# Design review: a minibinder against a Terrabacteria N-terminal Ras-GEF domain-containing protein

Target sequence: MNAITLYTRKQGEATSFEFNVFDNQFATENLAVRKVLMAMLESVRHTLTVLEIEYNDSMLVEKVGAKKAGELLRFLGATKENSQEHRSNDIVVSRSFRTALTDERYDYFYNLTDIAQLSHYRLKAGDEDRIVFYFTRYLQLIAPDQQSHDTFLNKLESFSLPYKLVPIK

Starting binder: MSKKEKLRKEARKIIKKHNGKYKKEIKKLAKKSKLDKKFEGKLSEVANKVFARLHKKGFRDYTTPEDFSDVVKVIQDLFLN

Predicted starting complex, target first:
């Protein structure tokens, strides 16, 4: 297995790690990709309180079917009151909502078989991002301190995932 | 120039540079999906490809739904008038 590339940025004590699924030609259902998300989740679990979701109706229905799409959105906490439309002219490009990250909702992300089932999500500590998946391909961890940083890398090593760190600015 | 204006300008450059490629994709999708929500999904797929190029050019801080919608609007303005 070739090493995965983790692009890093440092900002004070925080370190961001970014993984592009397609740099290694992985599918979003690949076990290595899922293990990266699992390692990210484990590194910052204790801080997570908030979930923000963005999805496109057609893309979600195509992934899971219309009935299961509705069930999933209700489970994740979508309501009319917490949902927003994002438009470009007459087209609804996506919908988004913000909700609590309960233990059951955390387990949903931990057990994802396809990390791109939803096109964009943020798992947050209050208003601070910790894990961001965006544009169906970029998975980012914002490790707020050295402990989270080390936990993430140690977990990747425990999964036998070879990686290289590429600093960017 | 605002962050929003910087994003739109660079997206426009990328789309114009690859005009034939994206134009064919948009026209093909428009024919197939003109009357249903699948057109929205396919337009979003093109926007994801534009963002992949933006990301490689260092536009890594544009990750919000509003940023995504802005790029979709650039695509619409250039190809669908």
């Amino acid at each position: 297995m070739n090493a995965i590339t983790l692009y890093t940025r440092k900002q004070g004590e925080a370190t961001s790690f970014e993984f592009n699924v397609f740099d290694n030609q992985f599918a979003t259902e690949n076990l290595a990709v899922r293990k990266v998300l699992m390692a990210m989740l484990e590194s910052v679990r204790h801080t997570l309180t908030v979930l923000e979701i963005e999805y496109n109706d057609s893309m979600l229905v195509e992934k899971v079917g219309a009935k299961k799409a509705g069930e999933l959105l209700r489970f994740l906490g979508a309501t009319k009151e917490n949902s927003q439309e994002h438009r470009s002219n007459d087209i609804v490009v996506s919908r988004s909502f913000r909700t609590a990250l309960t233990d059951e909702r955390y387990d949903y992300f931990y057990n994802l078989t396809d990390i791109a089932q939803l096109s964009h999500y943020r798992l947050k500590a209050g208003d601070e991002d910790r894990i961001v998946f965006y544009f169906t391909r970029y998975l980012q961890l914002i490790a707020p301190d050295q402990q989270s940083h080390d936990t993430f890398l140690n977990k990747l090593e425990s999964f036998s995932l070879p990686y290289k760190l590429v600093p960017i600015k | 120039m605002s962050k929003k204006e910087k994003l739109r300008k660079e997206a426009r450059k990328i789309i114009k540079k690859h005009n034939g490629k994206y134009k064919k994709e948009i026209k093909k999708l428009a024919k197939k999906s003109k009357l249903d929500k699948k057109f929205e999904g396919k337009l979003s797929e093109v926007a994801n490809k534009v963002f992949a190029r933006l990301h490689k050019k260092g536009f890594r801080d544009y990750t919000t739904p509003e940023d995504f919608s802005d790029v979709v609007k650039v695509i619409q303005d250039l190809f669908l008038n």

All structures and effects on binding described here were predicted by computer rather than measured.

## F68->K

The binder mutation F68->K was expected to enhance affinity greatly, and this mutant became the current lead. In helix 3, F68 had rested against target V93 and F135. The lysine kept both contacts and added a salt bridge to target E54, suggesting that the site suited a long aliphatic chain with a positive tip.

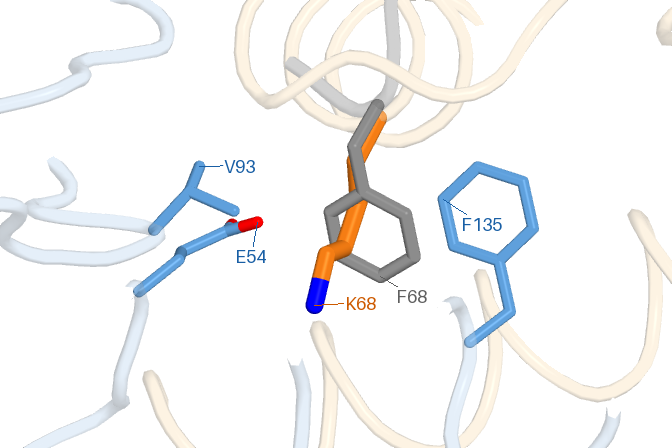
F68->K beside target E54, V93 and F135, with the old side chain in gray, the new one in orange and target residues in blue. In every panel, a dashed line is a polar contact in that particular model; the description keeps to bonds found in a majority of the models.

## S69->V and Q76->I

Pairing S69->V with Q76->I left predicted affinity about the same, and neither was kept. In helix 3, V69 settled against target H86, R87, S88 and V93, which serine had only grazed. I76 still touched target I91 but lost the glutamine's hydrogen bonds to S88 and N89. The changes may have cancelled out, or each may have mattered little.

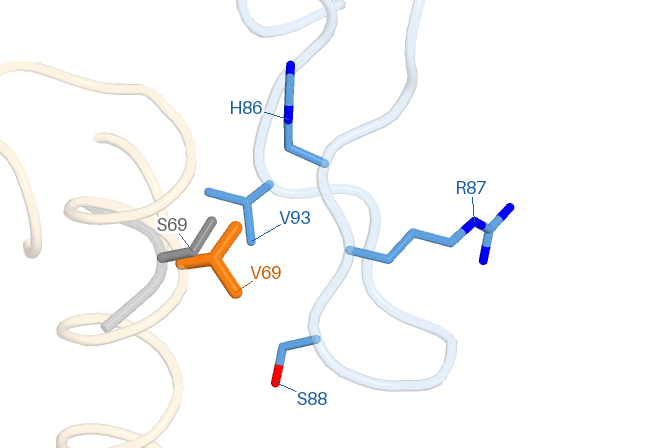
S69->V with target H86, R87, S88 and V93.

## V72->S

V72->S was expected to hurt and was dropped. The helix 3 valine had covered target S88 and V93, whereas serine reached only V93. A smaller, polar side chain probably made a poorer cover for these target strands.

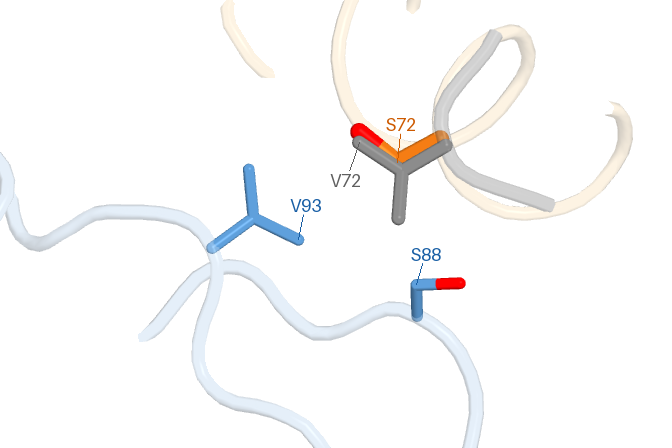
V72->S with target S88 and V93.

## F39->L and K73->N

Together, F39->L and K73->N were expected to help, and both entered the current lead. L39 in helix 2 preserved the phenylalanine's contact with target I91. N73 in helix 3 kept a backbone hydrogen bond to target S88 and added one through its side chain. The short amide may have suited that serine, but neither mutation was tested alone.

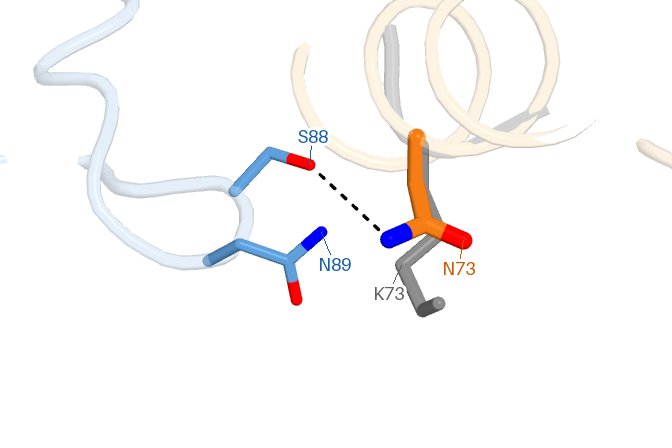
K73->N with target S88 and N89.

## Q76->T

Q76->T was expected to make little difference, so the glutamine stayed. Threonine gave up the hydrogen bonds to target S88 and N89 and only brushed S88 and I91. Those bonds were apparently dispensable.

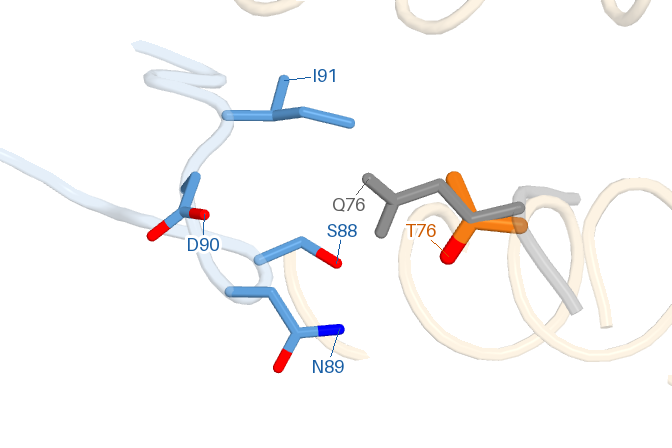
Q76->T with target S88, N89, D90 and I91.

## Q76->L

At the same position, Q76->L was expected to reduce affinity sharply and was rejected. Leucine traded the hydrogen bonds for contact with target I91, while binder L39 lost its hold on I91 and binder N73 lost its side-chain bond to target S88. The threonine mutant had tolerated these same losses, so they did not explain the large penalty.

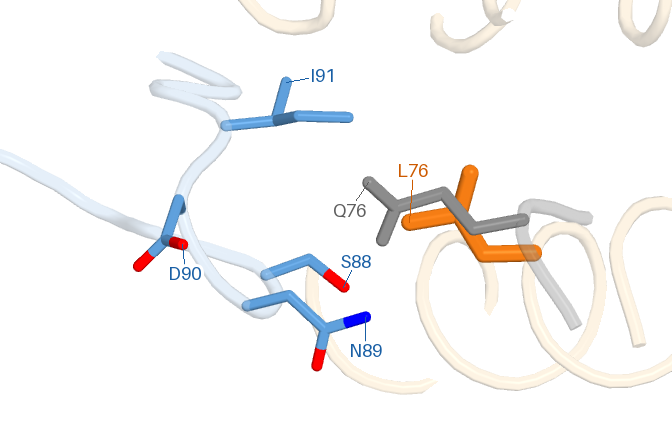
Q76->L with target S88, N89, D90 and I91.

## Y62->A and T63->I

The loop mutations Y62->A and T63->I were expected to hurt, though with some doubt, and were not kept. Binder position 62 made only glancing contact before and after. T63 had hydrogen-bonded to target H120 and R122 through its backbone, bonded to R122 through its hydroxyl, and leaned on Y134. Isoleucine, which has no hydroxyl, merely skimmed H120 and Y134. Losing this polar anchor was a plausible cause, although the mutations were not separated.

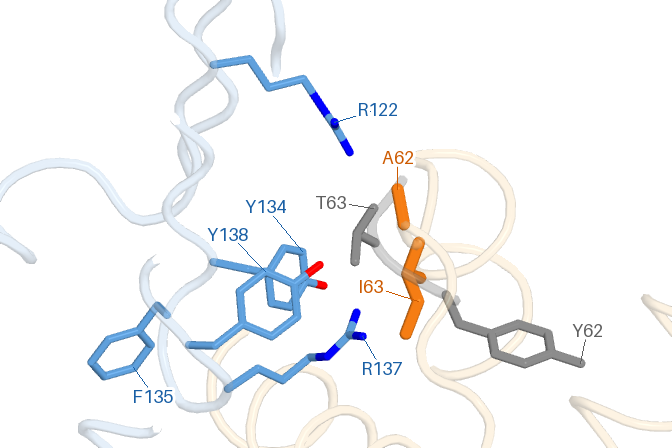
Y62->A and T63->I with target R122, Y134, F135, R137 and Y138.

## Y62->F

No real change in affinity was expected from Y62->F, and the current lead stood. Either ring hardly reached target F135, so the tyrosine hydroxyl seemed to contribute little. Binder H55 lost its hydrogen bond to target Y134 at no evident cost.

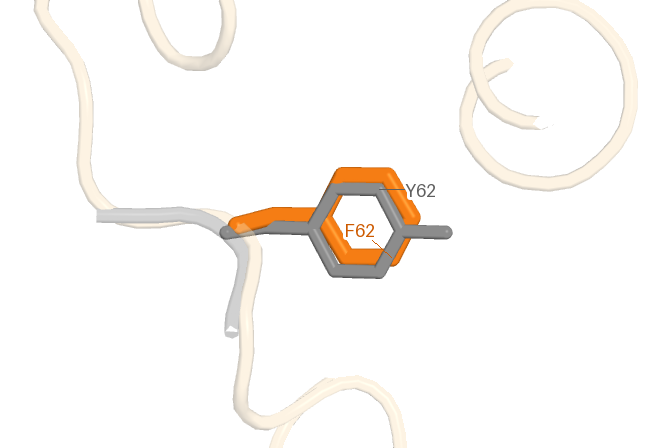
Y62->F, with no target residue near enough to be drawn.

## F51->D and S69->D

The mutant combining F51->D and S69->D was expected to hurt badly and was discarded. F51 in helix 2 had lain against target F135, and S69 had sat loosely by target H86, R87, S88 and V93. The mutant could not be placed reliably on the target, leaving its contacts unknown. Burying carboxylates near hydrophobic residues may have been costly, but neither aspartate could be singled out.

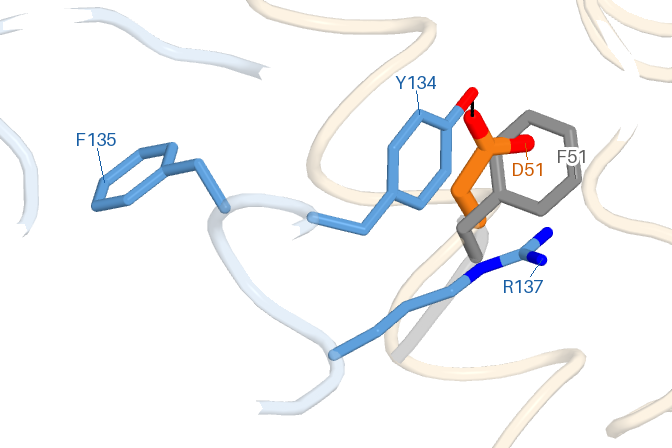
F51->D with target Y134, F135 and R137.

## F51->M

F51->M was expected to enhance affinity and joined the current lead. Methionine maintained the contact with target F135, which binder T63 now also touched and binder K68 no longer did. A flexible hydrophobic chain may have fitted around that ring better than a rigid one. The contacts gave no clear account of the gain, since the binder also lost D61's salt bridge to target R9 and T63's backbone bond to target H120.

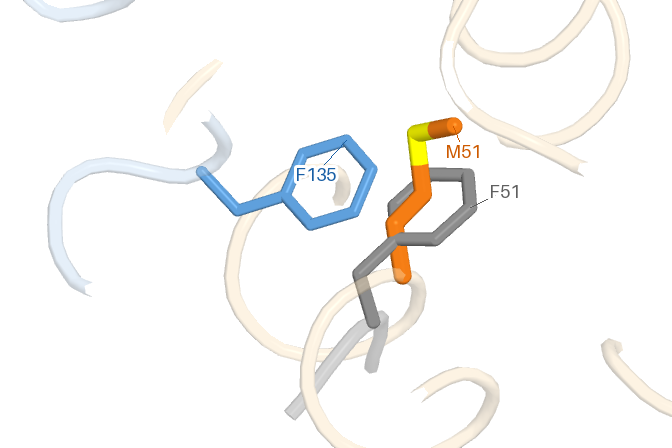
F51->M with target F135.

## S69->V

On its own, S69->V was expected to be neutral and was not adopted. Valine again turned the serine's light touch on target H86, R87, S88 and V93 into close packing, but the added contact brought no predicted benefit.

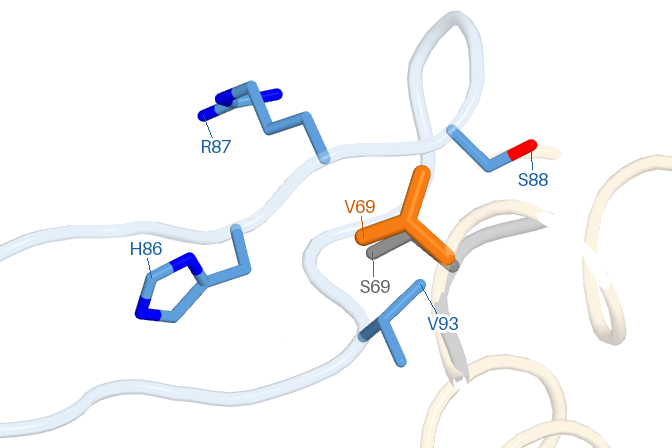
S69->V beside target H86, R87, S88 and V93.

## D36->K and S69->V

Combining D36->K with S69->V was expected to help, and this mutant became the current lead. V69 packed as it had in the single mutant. D36 in helix 2 had made no steady contact, whereas K36 lay against target D90 and hydrogen-bonded to its backbone, despite the positive charge of target R87 nearby. Because valine alone had been neutral in the same background, the lysine appeared to make the difference, perhaps through its reach and its charge beside an acidic residue. Whether it needed V69 was not tested.

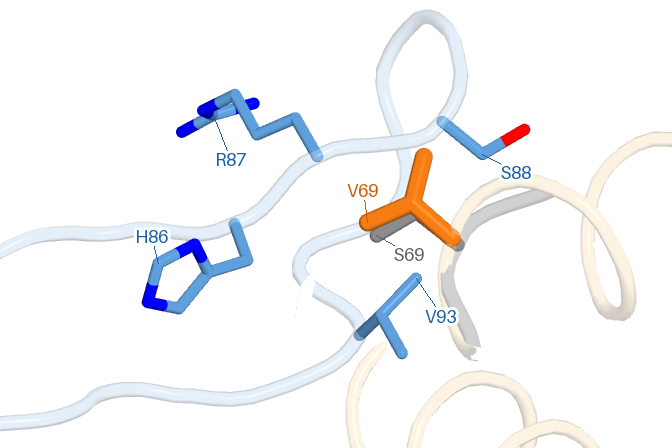
S69->V in the double mutant, with target H86, R87, S88 and V93.

## N48->M and A52->G

Affinity was expected to hold steady with N48->M and A52->G, and neither was carried forward. In helix 2, M48 extended the asparagine's contact with target F135 to M59, S119 and T136. G52 kept the backbone hydrogen bond to target Y138 but, lacking alanine's methyl group, lost contact with F135 and R137. A gain at one position may have offset a loss at the other.

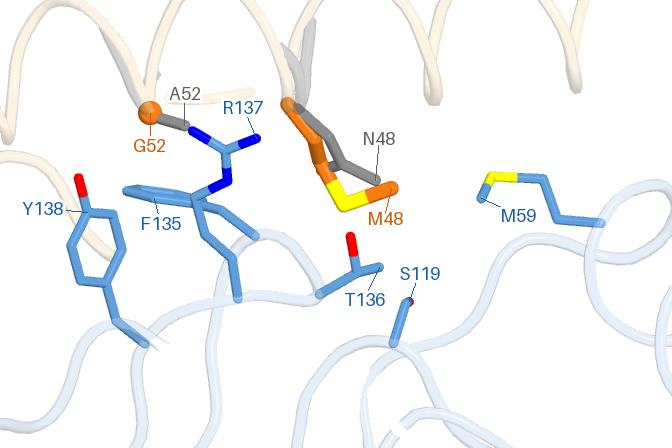
N48->M and A52->G with target M59, S119, F135, T136, R137 and Y138.

## K36->W and E40->Y

K36->W with E40->Y was expected to reduce affinity greatly, and the pair was rejected. W36 lost the lysine's hold on target D90 and found no steady partner. E40, also in helix 2, had touched target I91 and V92 and formed hydrogen bonds with N56 and the V92 backbone. Tyrosine retained only I91 and bonded to the D90 backbone instead. Binder K37 also lost its salt bridge to target D57. The bulky rings may have disrupted this polar network, though the share of each was unknown.

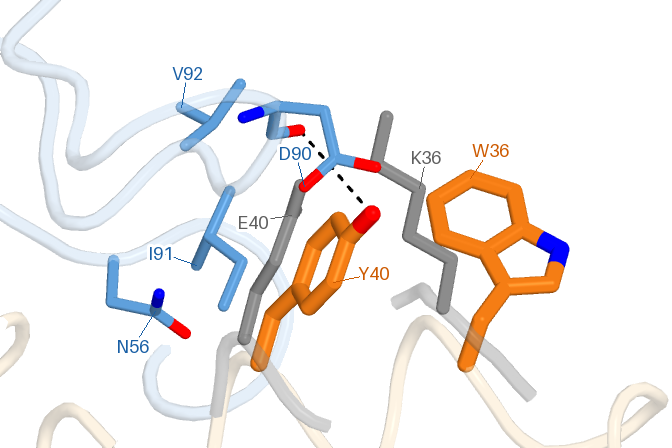
K36->W and E40->Y with target N56, D90, I91 and V92.

## H55->Y

H55->Y was expected neither to help nor to hurt, so the histidine remained in helix 2. Tyrosine reproduced its hydrogen bond to target E18 and its packing against E18, Y134 and Y138, and also reached F135. Either hydrogen-bonding ring seemed adequate.

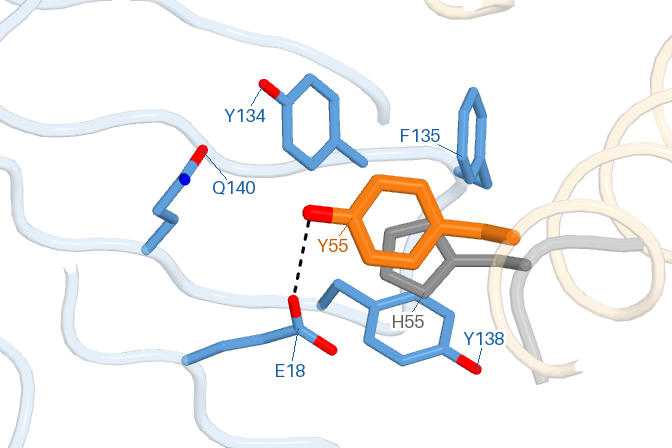
H55->Y with target E18, Y134, F135, Y138 and Q140.

## The final design

The best design carried D36->K, F39->L, F51->M, F68->K, S69->V and K73->N. It was expected to bind far better than the starting design, and its interface was modelled with confidence.

Final binder: MSKKEKLRKEARKIIKKHNGKYKKEIKKLAKKSKLKKKLEGKLSEVANKVMARLHKKGFRDYTTPEDKVDVVNVIQDLFLN

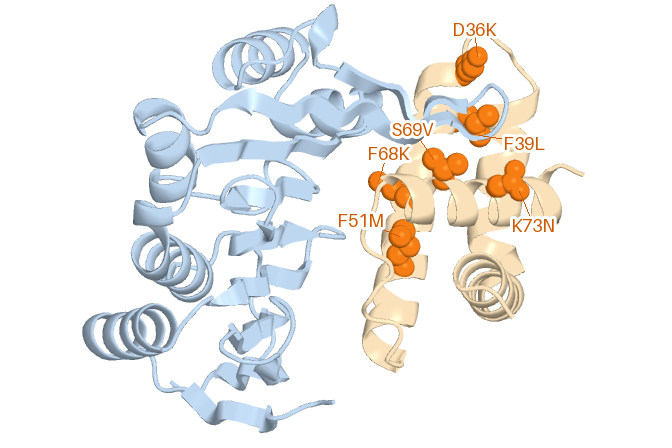
The whole final complex, with the target in pale blue, the binder in pale orange and side chains that differ from the start as orange spheres.

## What this target wants from a binder

The predictions favored two helices laying mostly aliphatic side chains over the target's hydrophobic residues: binder L39 and L43 on target I91, binder M51 and A52 on target F135, and binder K68, V69 and V72 on target V93. Methionine was preferred to phenylalanine at binder position 51, and valine to serine at 72. Lysine was strongly preferred to phenylalanine at 68, although its salt bridge to target E54 was absent from the final model and may not have been the whole reason.

Around that packing, the favored design placed polar partners: binder K36 by target D90, binder K37 by target D57, binder E40 at the target V92 backbone, binder T63 at target R122 and binder N73 at target S88. A hydrogen-bonding ring at binder position 55 joined R60 in engaging target E18.

The predictions argued against serine at binder position 72, leucine at 76, paired aspartates at 51 and 69, paired aromatics at 36 and 40, and probably Y62->A with T63->I. Extra contact alone, as at positions 55 and 69, was not enough to raise predicted affinity.